# Mutating a minibinder against a STAS domain protein

The target is a STAS domain protein from Alteromonadaceae.

Target sequence: MQAELELREKQLTLVVKGDLDQLTLKNDYWASTNDGAKKQLAEASSLVVCLNDVERADSAGLAWLINLKRDLKQRNVSVSIHHSPKKLIELAKLSNADSFLK

Starting binder sequence: SREKLIKKEFKDSGSVIVFFNNVQQYLSRMFEDEETKDIAVNLFKEAVKHYVEIIKDNKDAKREFKKVVKKFIKKNKKYFKEEDIKIILKLFD

Predicted structure:
């Protein structure tokens, strides 16, 4: 799994690629991201997380995204999730977590 | 394939614990927050369901995984309602 910050049309965007699951996830995003990325986020008011290139996701992946949103909310960064895979949306519905994927 | 790798790792009881611990790490933060604690219970249930489906042909692995799930629920009993416990354990039937 790879997650890279990009500036797309003046919008700070986290591009996530690969598998977002228990085999690839080791740490929550905020805890593991570097100081440069934290500085960019500290100066932003919003982040888009783009999942267009995510191939697989499971309960660990959904928890990772929820904790990402919670950690960034504490730092006054609003997060929106774009292009969630169908299976991730279905898991969120089953878990009553739909609002976290908006 | 990834499913073959997981099934290979589940041939002994130690491997079951390793995979499940990764899920537990992410859920632990959610259990402690009123906004996400009920979501964490639901995600735990879906994770158990997923692993049971992967190992369904291995009765020994299934039995050991059930013990791990029971131990986690007992240790974290304050987050689980009796109805949740019944639903989760029925996944092993």
């Amino acid at each position: 799994m790879q997650a890279e910050l990009e500036l797309r049309e003046k919008q700070l965007t986290l591009v996530v690629k690969g598998d977002l699951d228990q085999l690839t996830l080791k740490n929550d995003y905020w805890a593991s991201t570097n100081d440069g990325a934290k500085k960019q986020l500290a100066e932003a008011s919003s982040l888009v997380v783009c999942l267009n290139d995510v191939e697989r996701a499971d309960s660990a992946g959904l928890a990772w995204l929820i904790n990402l949103k919670r950690d960034l909310k504490q730092r006054n960064v609003s997060v929106s999730i774009h292009h969630s895979p169908k299976k991730l949306i279905e898991l969120a519905k089953l878990s009553n977590a739909d609002s976290f994927l908006k | 394939s990834r499913e073959k790798l997981i099934k290979k790792e589940f041939k002994d009881s130690g491997s079951v614990i390793v995979f499940f611990n990764n899920v537990q790490q992410y859920l632990s933060r959610m259990f402690e927050d009123e906004e996400t604690k009920d979501i964490a219970v639901n995600l735990f249930k879906e994770a158990v369901k997923h692993y049971v489906e992967i190992i369904k042909d291995n009765k020994d692995a299934k039995r050991e995984f059930k013990k791990v799930v029971k131990k986690f629920i007992k240790k974290n009993k304050k987050y689980f309602k009796e109805e949740d416990i019944k639903i989760i354990l029925k996944l092993f039937d």

All structures here, and all judgments of whether a mutation strengthens, weakens or preserves binding, are computed rather than measured.

## Polar positions near the target's Gln22 and Arg70

The first mutant carries p.His50Tyr in the binder's third helix, where the histidine only grazes the target's Gln22. On this prediction, the mutation would make binding essentially no different, so the starting design remains the parent, the best design so far. The tyrosine brushes the target's Arg56 instead. Neither ring seems to engage the target enough to matter.

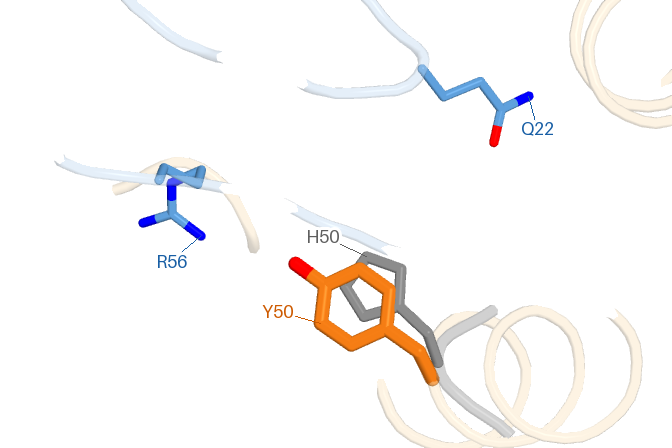
The p.His50Tyr site, with the old side chain in gray, the new one in orange and the target's Gln22 and Arg56 in blue. Here and below, any dashes link polar atoms that lie close in one sampled model; the discussion ignores those that don't recur across predictions.

In a binder loop, p.Asp33Gln replaces an aspartate that lies against the target's Arg70 and forms a salt bridge with it. The mutation is worth a look, because it hardly moves predicted binding. Glutamine keeps the packing without the charge, which suggests that this salt bridge contributes little. The parent is kept.

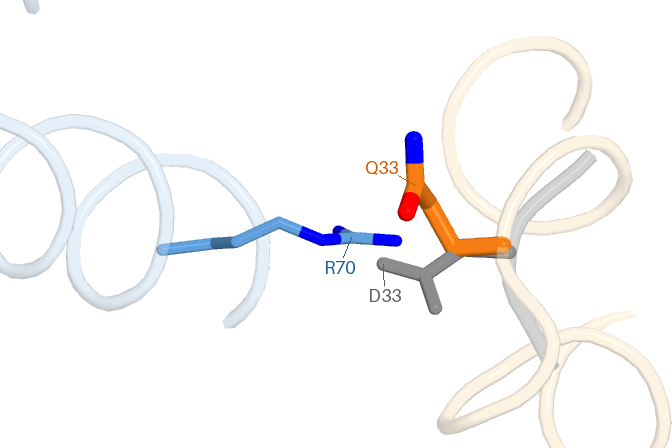
The p.Asp33Gln mutation beside the target's Arg70.

## The second and third helices against the target's helices

The mutation p.Met30Gln alters a second-helix methionine that rests on the target's Ala63 and Ile66. With it, the binder is predicted to hold the target far less firmly. Glutamine still reaches Ile66 and hydrogen-bonds to the target's Asn67, but it leaves Ala63, and the binder's Leu43 loses the target's Ser59 and Leu91. An amide is probably a poor cover for this nonpolar patch, even with a hydrogen bond in return.

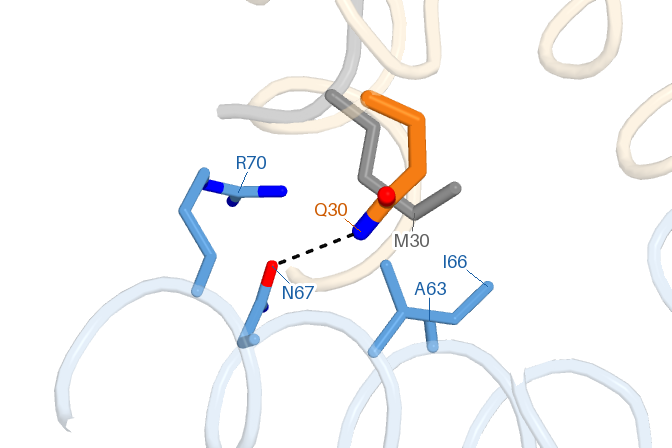
The p.Met30Gln mutation with the target's Ala63, Ile66, Asn67 and Arg70.

Next door, p.Arg29Phe replaces an arginine that forms salt bridges with the target's Asp28 and Asp71, lies along Asn67 and sits near the like-charged Arg70. Under this mutation, modelled binding is much worse. The ring only skims the target, the salt bridges vanish, and the binder's Asp33 parts from Arg70. Any relief of charge repulsion appears small beside the cost of leaving the acids unpaired.

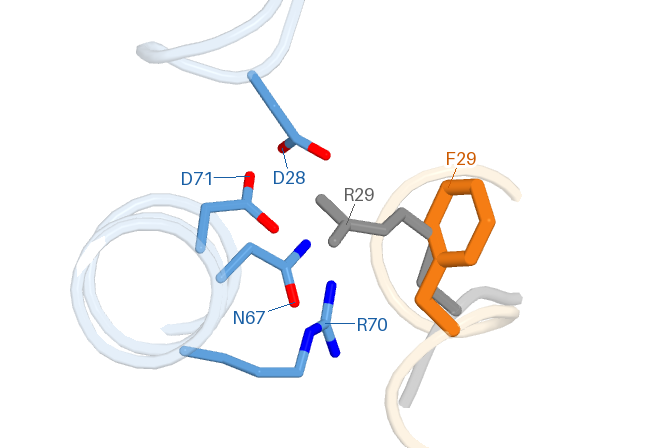
The p.Arg29Phe mutation among the target's Asp28, Asn67, Arg70 and Asp71.

In the third helix, p.Asn42Phe changes an asparagine that touches the target's Ser95 and hydrogen-bonds to its backbone. On this prediction, the mutation would weaken binding. Phenylalanine lies against the target's Leu94 and Ser95 without that bond, while the binder's Leu43 loses its own contact with Ser95. The bulky ring may gain its place at its neighbor's expense.

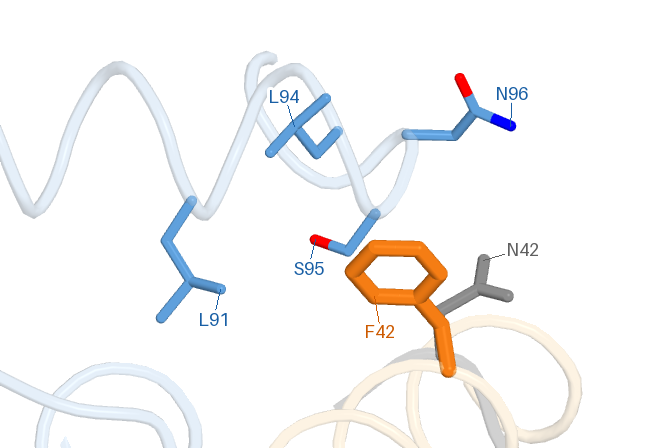
The p.Asn42Phe mutation near the target's Leu91, Leu94, Ser95 and Asn96.

## The target loop from Gln22 to Lys26

The mutation p.Phe10Tyr adds a hydroxyl to a first-helix ring that has no lasting contact with the target. It deserves a look, because it improves predicted binding, and this mutant becomes the parent. Tyr10 now meets the target's Leu23, which the binder's Phe19 gives up. The binder's Asn22 settles against the target's Gln22, and its Tyr26 shifts from the target's Leu25 toward Ser59 and Ala63. The gain could come from the new Leu23 contact or from this wider adjustment.

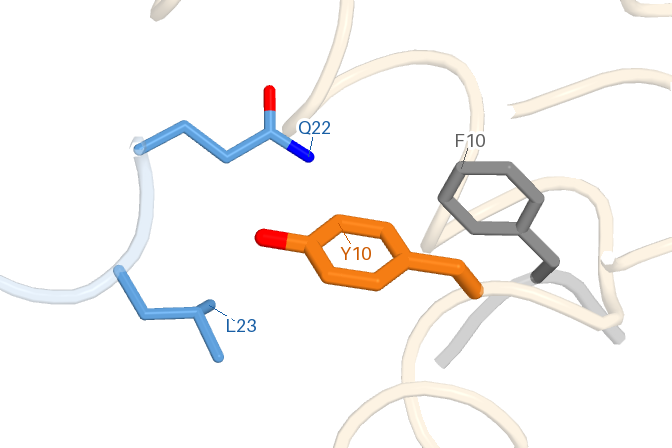
The p.Phe10Tyr mutation beside the target's Gln22 and Leu23.

On the new parent, p.Asn22Tyr replaces a second-helix asparagine that rests against the target's Gln22 and hydrogen-bonds to its backbone. With this mutation, the binder is expected to grip the target less firmly. Tyrosine reaches to the target's Lys26 instead, and the binder's Tyr26 moves from the target's Ser59 toward Leu25 and Asn27. A short amide probably suits the loop backbone better than a long aromatic side chain.

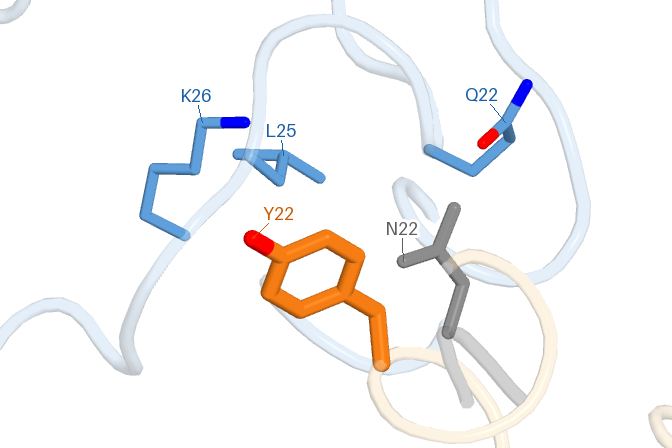
The p.Asn22Tyr mutation with the target's Gln22, Leu25 and Lys26.

## The nonpolar patch and its polar borders

The mutation p.Leu43Ile reshapes a third-helix leucine that nestles among the target's Ser59, Leu62, Ala63, Leu91 and Ser95, with its backbone hydrogen-bonded to Ser59. Under this mutation, computed binding is worse. Isoleucine retains only the packing against Ser59 and Leu62. The isomers are similarly hydrophobic, so shape is the likely cause: isoleucine branches closer to the backbone and fills the space differently.

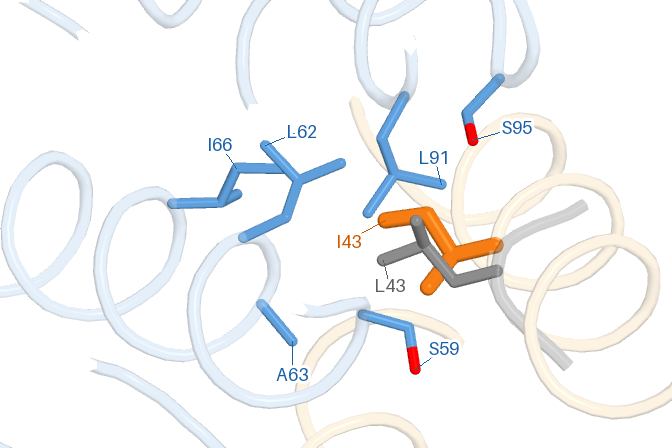
The p.Leu43Ile mutation amid the target's Ser59, Leu62, Ala63, Ile66, Leu91 and Ser95.

The mutation p.Arg29Gln returns to the binder arginine that pairs with the target's Asp28 and Asp71. On this prediction, it would make binding far weaker. Glutamine hydrogen-bonds to the target's Asp28 and Arg70 but cannot form salt bridges. Since both an aromatic and a neutral polar replacement fare badly, arginine's positive charge and reach are probably what count.

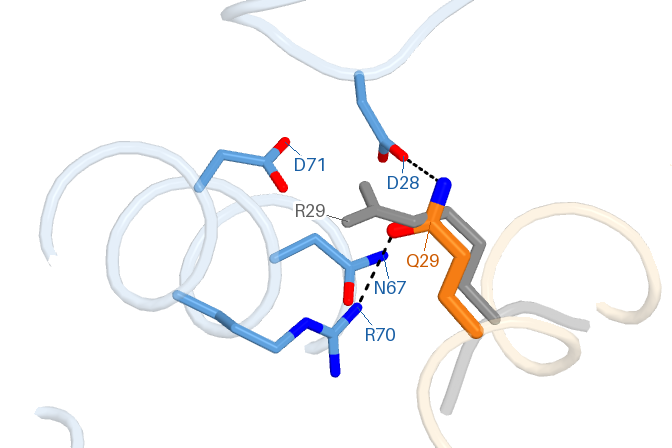
The p.Arg29Gln mutation with the target's Asp28, Asn67, Arg70 and Asp71.

With p.Asn42Leu, the binder again loses the amide that bonds to the backbone of the target's Ser95. The mutation merits a look, because it leaves predicted binding about where it was, and the parent stays. Leucine contacts the target's Ser95 and Asn96, and the binder's Tyr51 gains a hydrogen bond to the target's Gln22. The bond to Ser95 thus looks replaceable, pointing to size or shape as the trouble with phenylalanine.

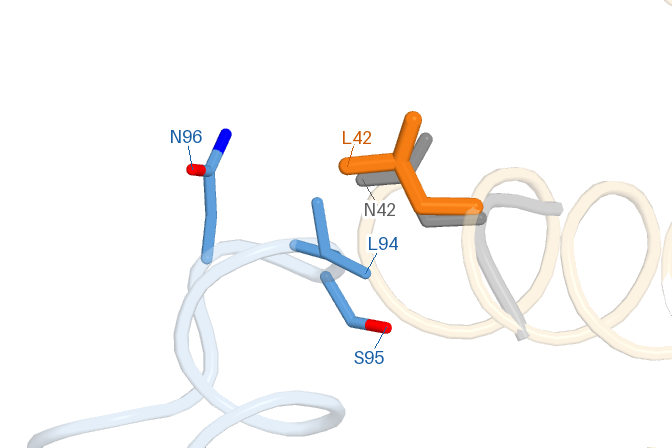
The p.Asn42Leu mutation beside the target's Leu94, Ser95 and Asn96.

## Around the target's Arg56 and Ser59

Near the binder's amino terminus, p.Glu3Trp replaces a glutamate in glancing contact with the target's Arg56. With it, the modelled binder holds the target less firmly. Tryptophan lies against Arg56, but the binder's Arg2 loses its contact there, and packing against the target's Gln22 and Ala63 also thins. Those losses, or the removal of a negative charge near Arg56, may outweigh the new contact.

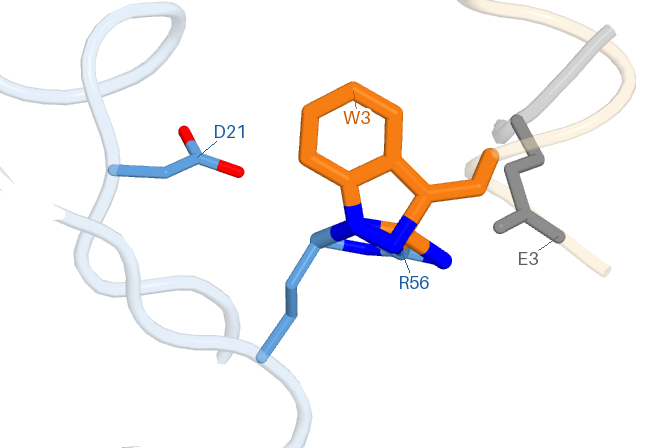
The p.Glu3Trp mutation near the target's Asp21 and Arg56.

The mutation p.Asn22Phe revisits the binder asparagine that bonds to the backbone of the target's Gln22. Under it, predicted binding is worse. The ring turns to the target's Ser59 and Ala60, and the binder's Tyr26 loses its contact with Ser59. Tyrosine and phenylalanine find different partners at position 22, yet both abandon Gln22, supporting the idea that the asparagine's hydrogen bond matters.

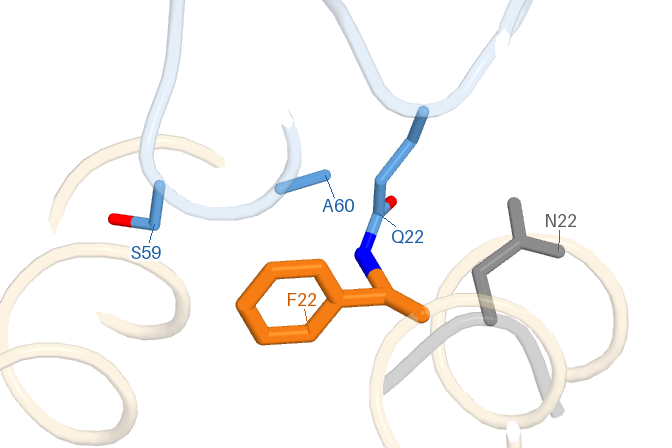
The p.Asn22Phe mutation with the target's Gln22, Ser59 and Ala60.

The double mutant p.Glu3Tyr/p.Leu43Ser changes both the glutamate that grazes the target's Arg56 and the leucine seated among its Ser59, Leu62, Ala63, Leu91 and Ser95. On this prediction, the pair would make binding much weaker. Tyr3 finds no stable partner, and Ser43 offers only a hydrogen bond to Ser95. Lost hydrophobic packing is a plausible cause, given the isoleucine result, but neither mutation is tested alone.

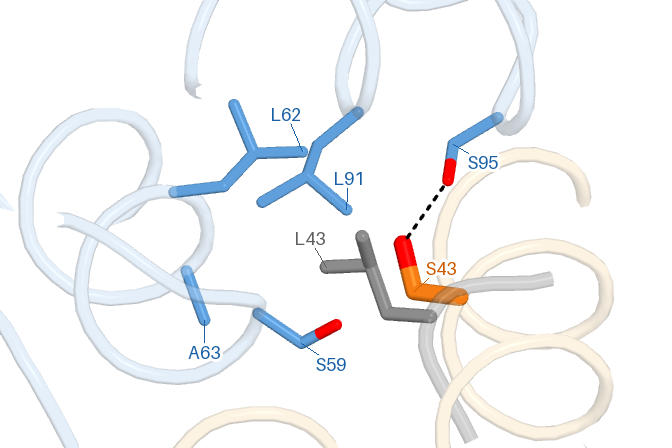
The p.Leu43Ser mutation among the target's Ser59, Leu62, Ala63, Leu91 and Ser95.

One helical turn beyond the binder's Leu43, p.Ala47Asp replaces an alanine that scarcely reaches the target's Ser59. The mutation is worth a look, because it improves computed binding, and it joins Tyr10 in a new parent. Aspartate hydrogen-bonds to Ser59, probably because its short carboxylate side chain spans a gap that a methyl group cannot. The binder's Val23 also meets the target's Gln22, and its Tyr26 returns to the target's Leu25. Tyr10 loses the target's Leu23, so that contact is apparently dispensable here.

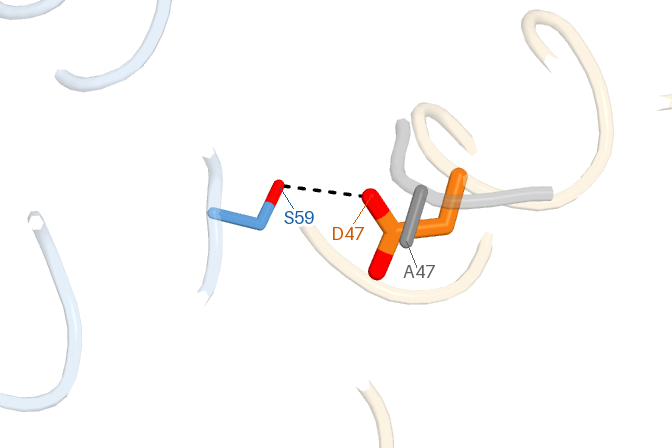
The p.Ala47Asp mutation beside the target's Ser59.

## Between the target's Gln22 loop and Ser59

The mutant p.Val23Ile/p.Tyr26Lys alters two second-helix residues. The valine touches the target's Gln22, while the tyrosine lies on the target's Leu25 and Ala60 and hydrogen-bonds to the Leu25 backbone. With both mutations, the binder is predicted to hold the target more firmly, and both pass into the parent. The new side chains keep the same partners, so their own contacts do not explain the gain. It may reflect better seating nearby, as the binder's Asn22 gains hydrogen bonds to the target's Gln22 and its Leu43 gains packing against the target's Ser59. Neither mutation can be credited separately.

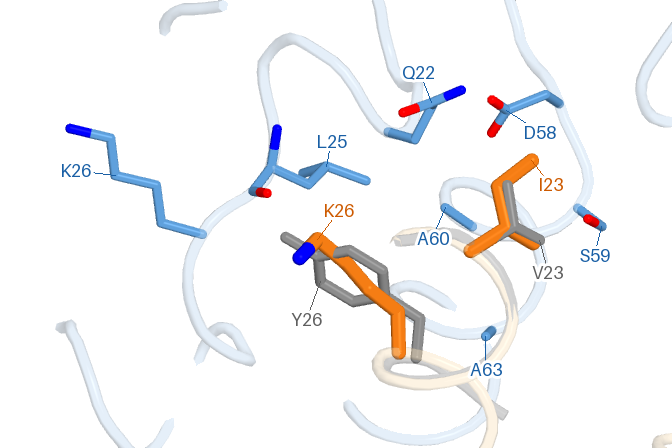
The p.Val23Ile/p.Tyr26Lys mutations with the target's Gln22, Leu25, Lys26, Asp58, Ser59, Ala60 and Ala63.

The reversion p.Asp47Ala removes the aspartate that hydrogen-bonds to the target's Ser59. Under it, modelled binding is worse. Alanine again only grazes Ser59, and the binder's Glu3 loses a salt bridge with the target's Arg56. Although the binder's Ile23 picks up contacts with Ser59 and Ala60, they do not seem to compensate. Aspartate is thus favored in two backgrounds, strengthening the case for its hydrogen bond.

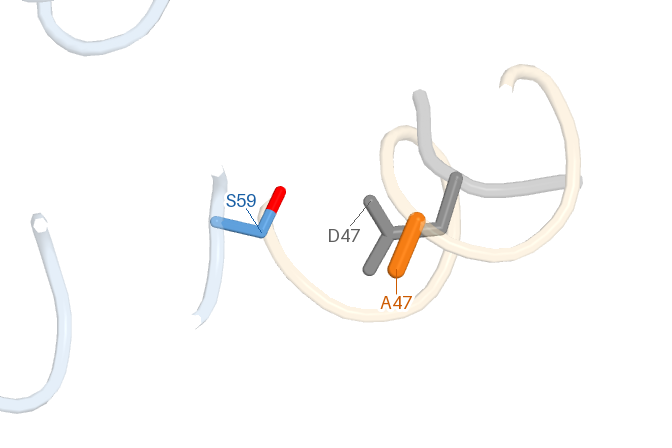
The p.Asp47Ala mutation next to the target's Ser59.

The mutation p.Ile23Tyr replaces the binder isoleucine that rests against the target's Gln22. On this prediction, it would weaken binding greatly. Despite its size, tyrosine makes only faint contact with the target's Gln22 and Ser59. The binder's Asn22 loses its hydrogen bonds to Gln22, and its Glu3 loses the salt bridge to the target's Arg56. A site that accepts valine and isoleucine may simply lack room for the ring.

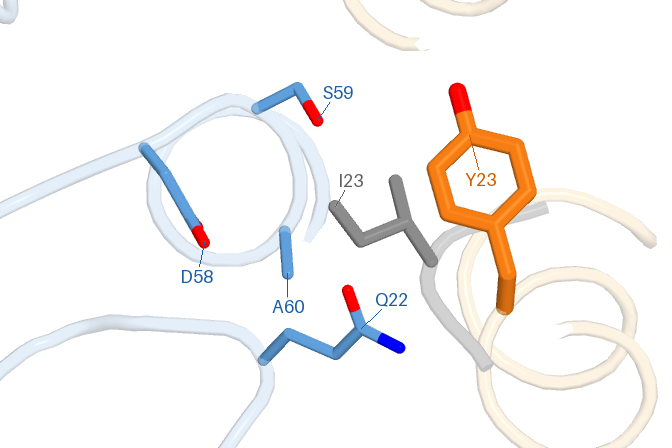
The p.Ile23Tyr mutation near the target's Gln22, Asp58, Ser59 and Ala60.

In the first helix, p.Arg2Asp reverses the charge of an arginine that leans on the target's Leu23. The mutation deserves a look, because it barely shifts predicted binding, and the parent is retained. Aspartate hydrogen-bonds to the target's Gln22, while the binder's Glu3 and Phe19 lose their respective contacts with the target's Arg56 and Leu23. The gain and the losses may roughly cancel.

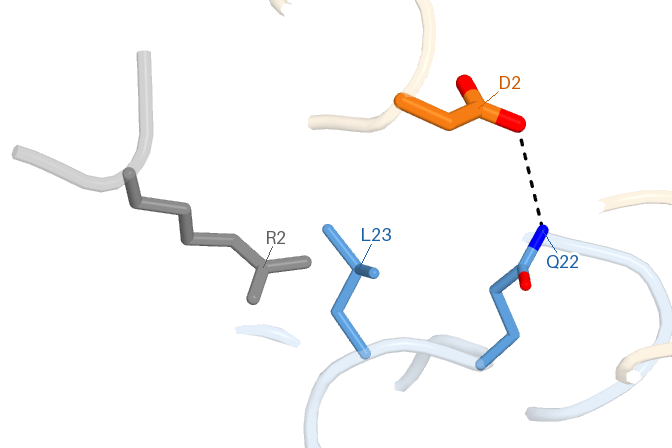
The p.Arg2Asp mutation with the target's Gln22 and Leu23, the old binder superimposed on the new pose.

## The interface as a whole

The best design overall carries p.Phe10Tyr/p.Val23Ile/p.Tyr26Lys/p.Ala47Asp. Its predicted binding is far better than that of the starting design, and its interface is modelled with confidence.

Final binder sequence: SREKLIKKEYKDSGSVIVFFNNIQQKLSRMFEDEETKDIAVNLFKEDVKHYVEIIKDNKDAKREFKKVVKKFIKKNKKYFKEEDIKIILKLFD

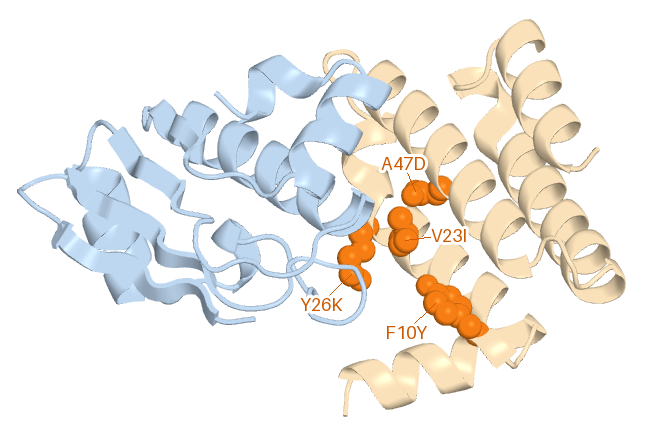
The whole final complex, with the target in pale blue, the binder in pale orange and the side chains that differ from the start as orange spheres.

Against the target's helices, the predictions favor well-fitted nonpolar side chains: the binder's Met30 over the target's Ala63 and Ile66, and its Leu43 against the target's Ser59, Leu62 and Ser95. Beside them, they favor arginine at binder position 29, paired with the target's Asp28 and Asp71, and aspartate at position 47, hydrogen-bonded to the target's Ser59.

Along the target's Gln22 loop, they favor a small hydrogen-bonding amide at binder position 22 and a branched aliphatic residue at 23, with Ile23 and Lys26 supported only as a pair. Tyrosine is preferred to phenylalanine at binder position 10, although it has no lasting target contact in the final model.

Binder positions 2, 33 and 50 tolerate the replacements tried, and position 42 accepts leucine. The predictions argue against removing the charge at 29, putting a polar residue at 30, or replacing the leucine at 43. They also disfavor the aromatic rings tried at 3, 22, 23, 29 and 42, where new bulk comes at the cost of contacts the binder already makes.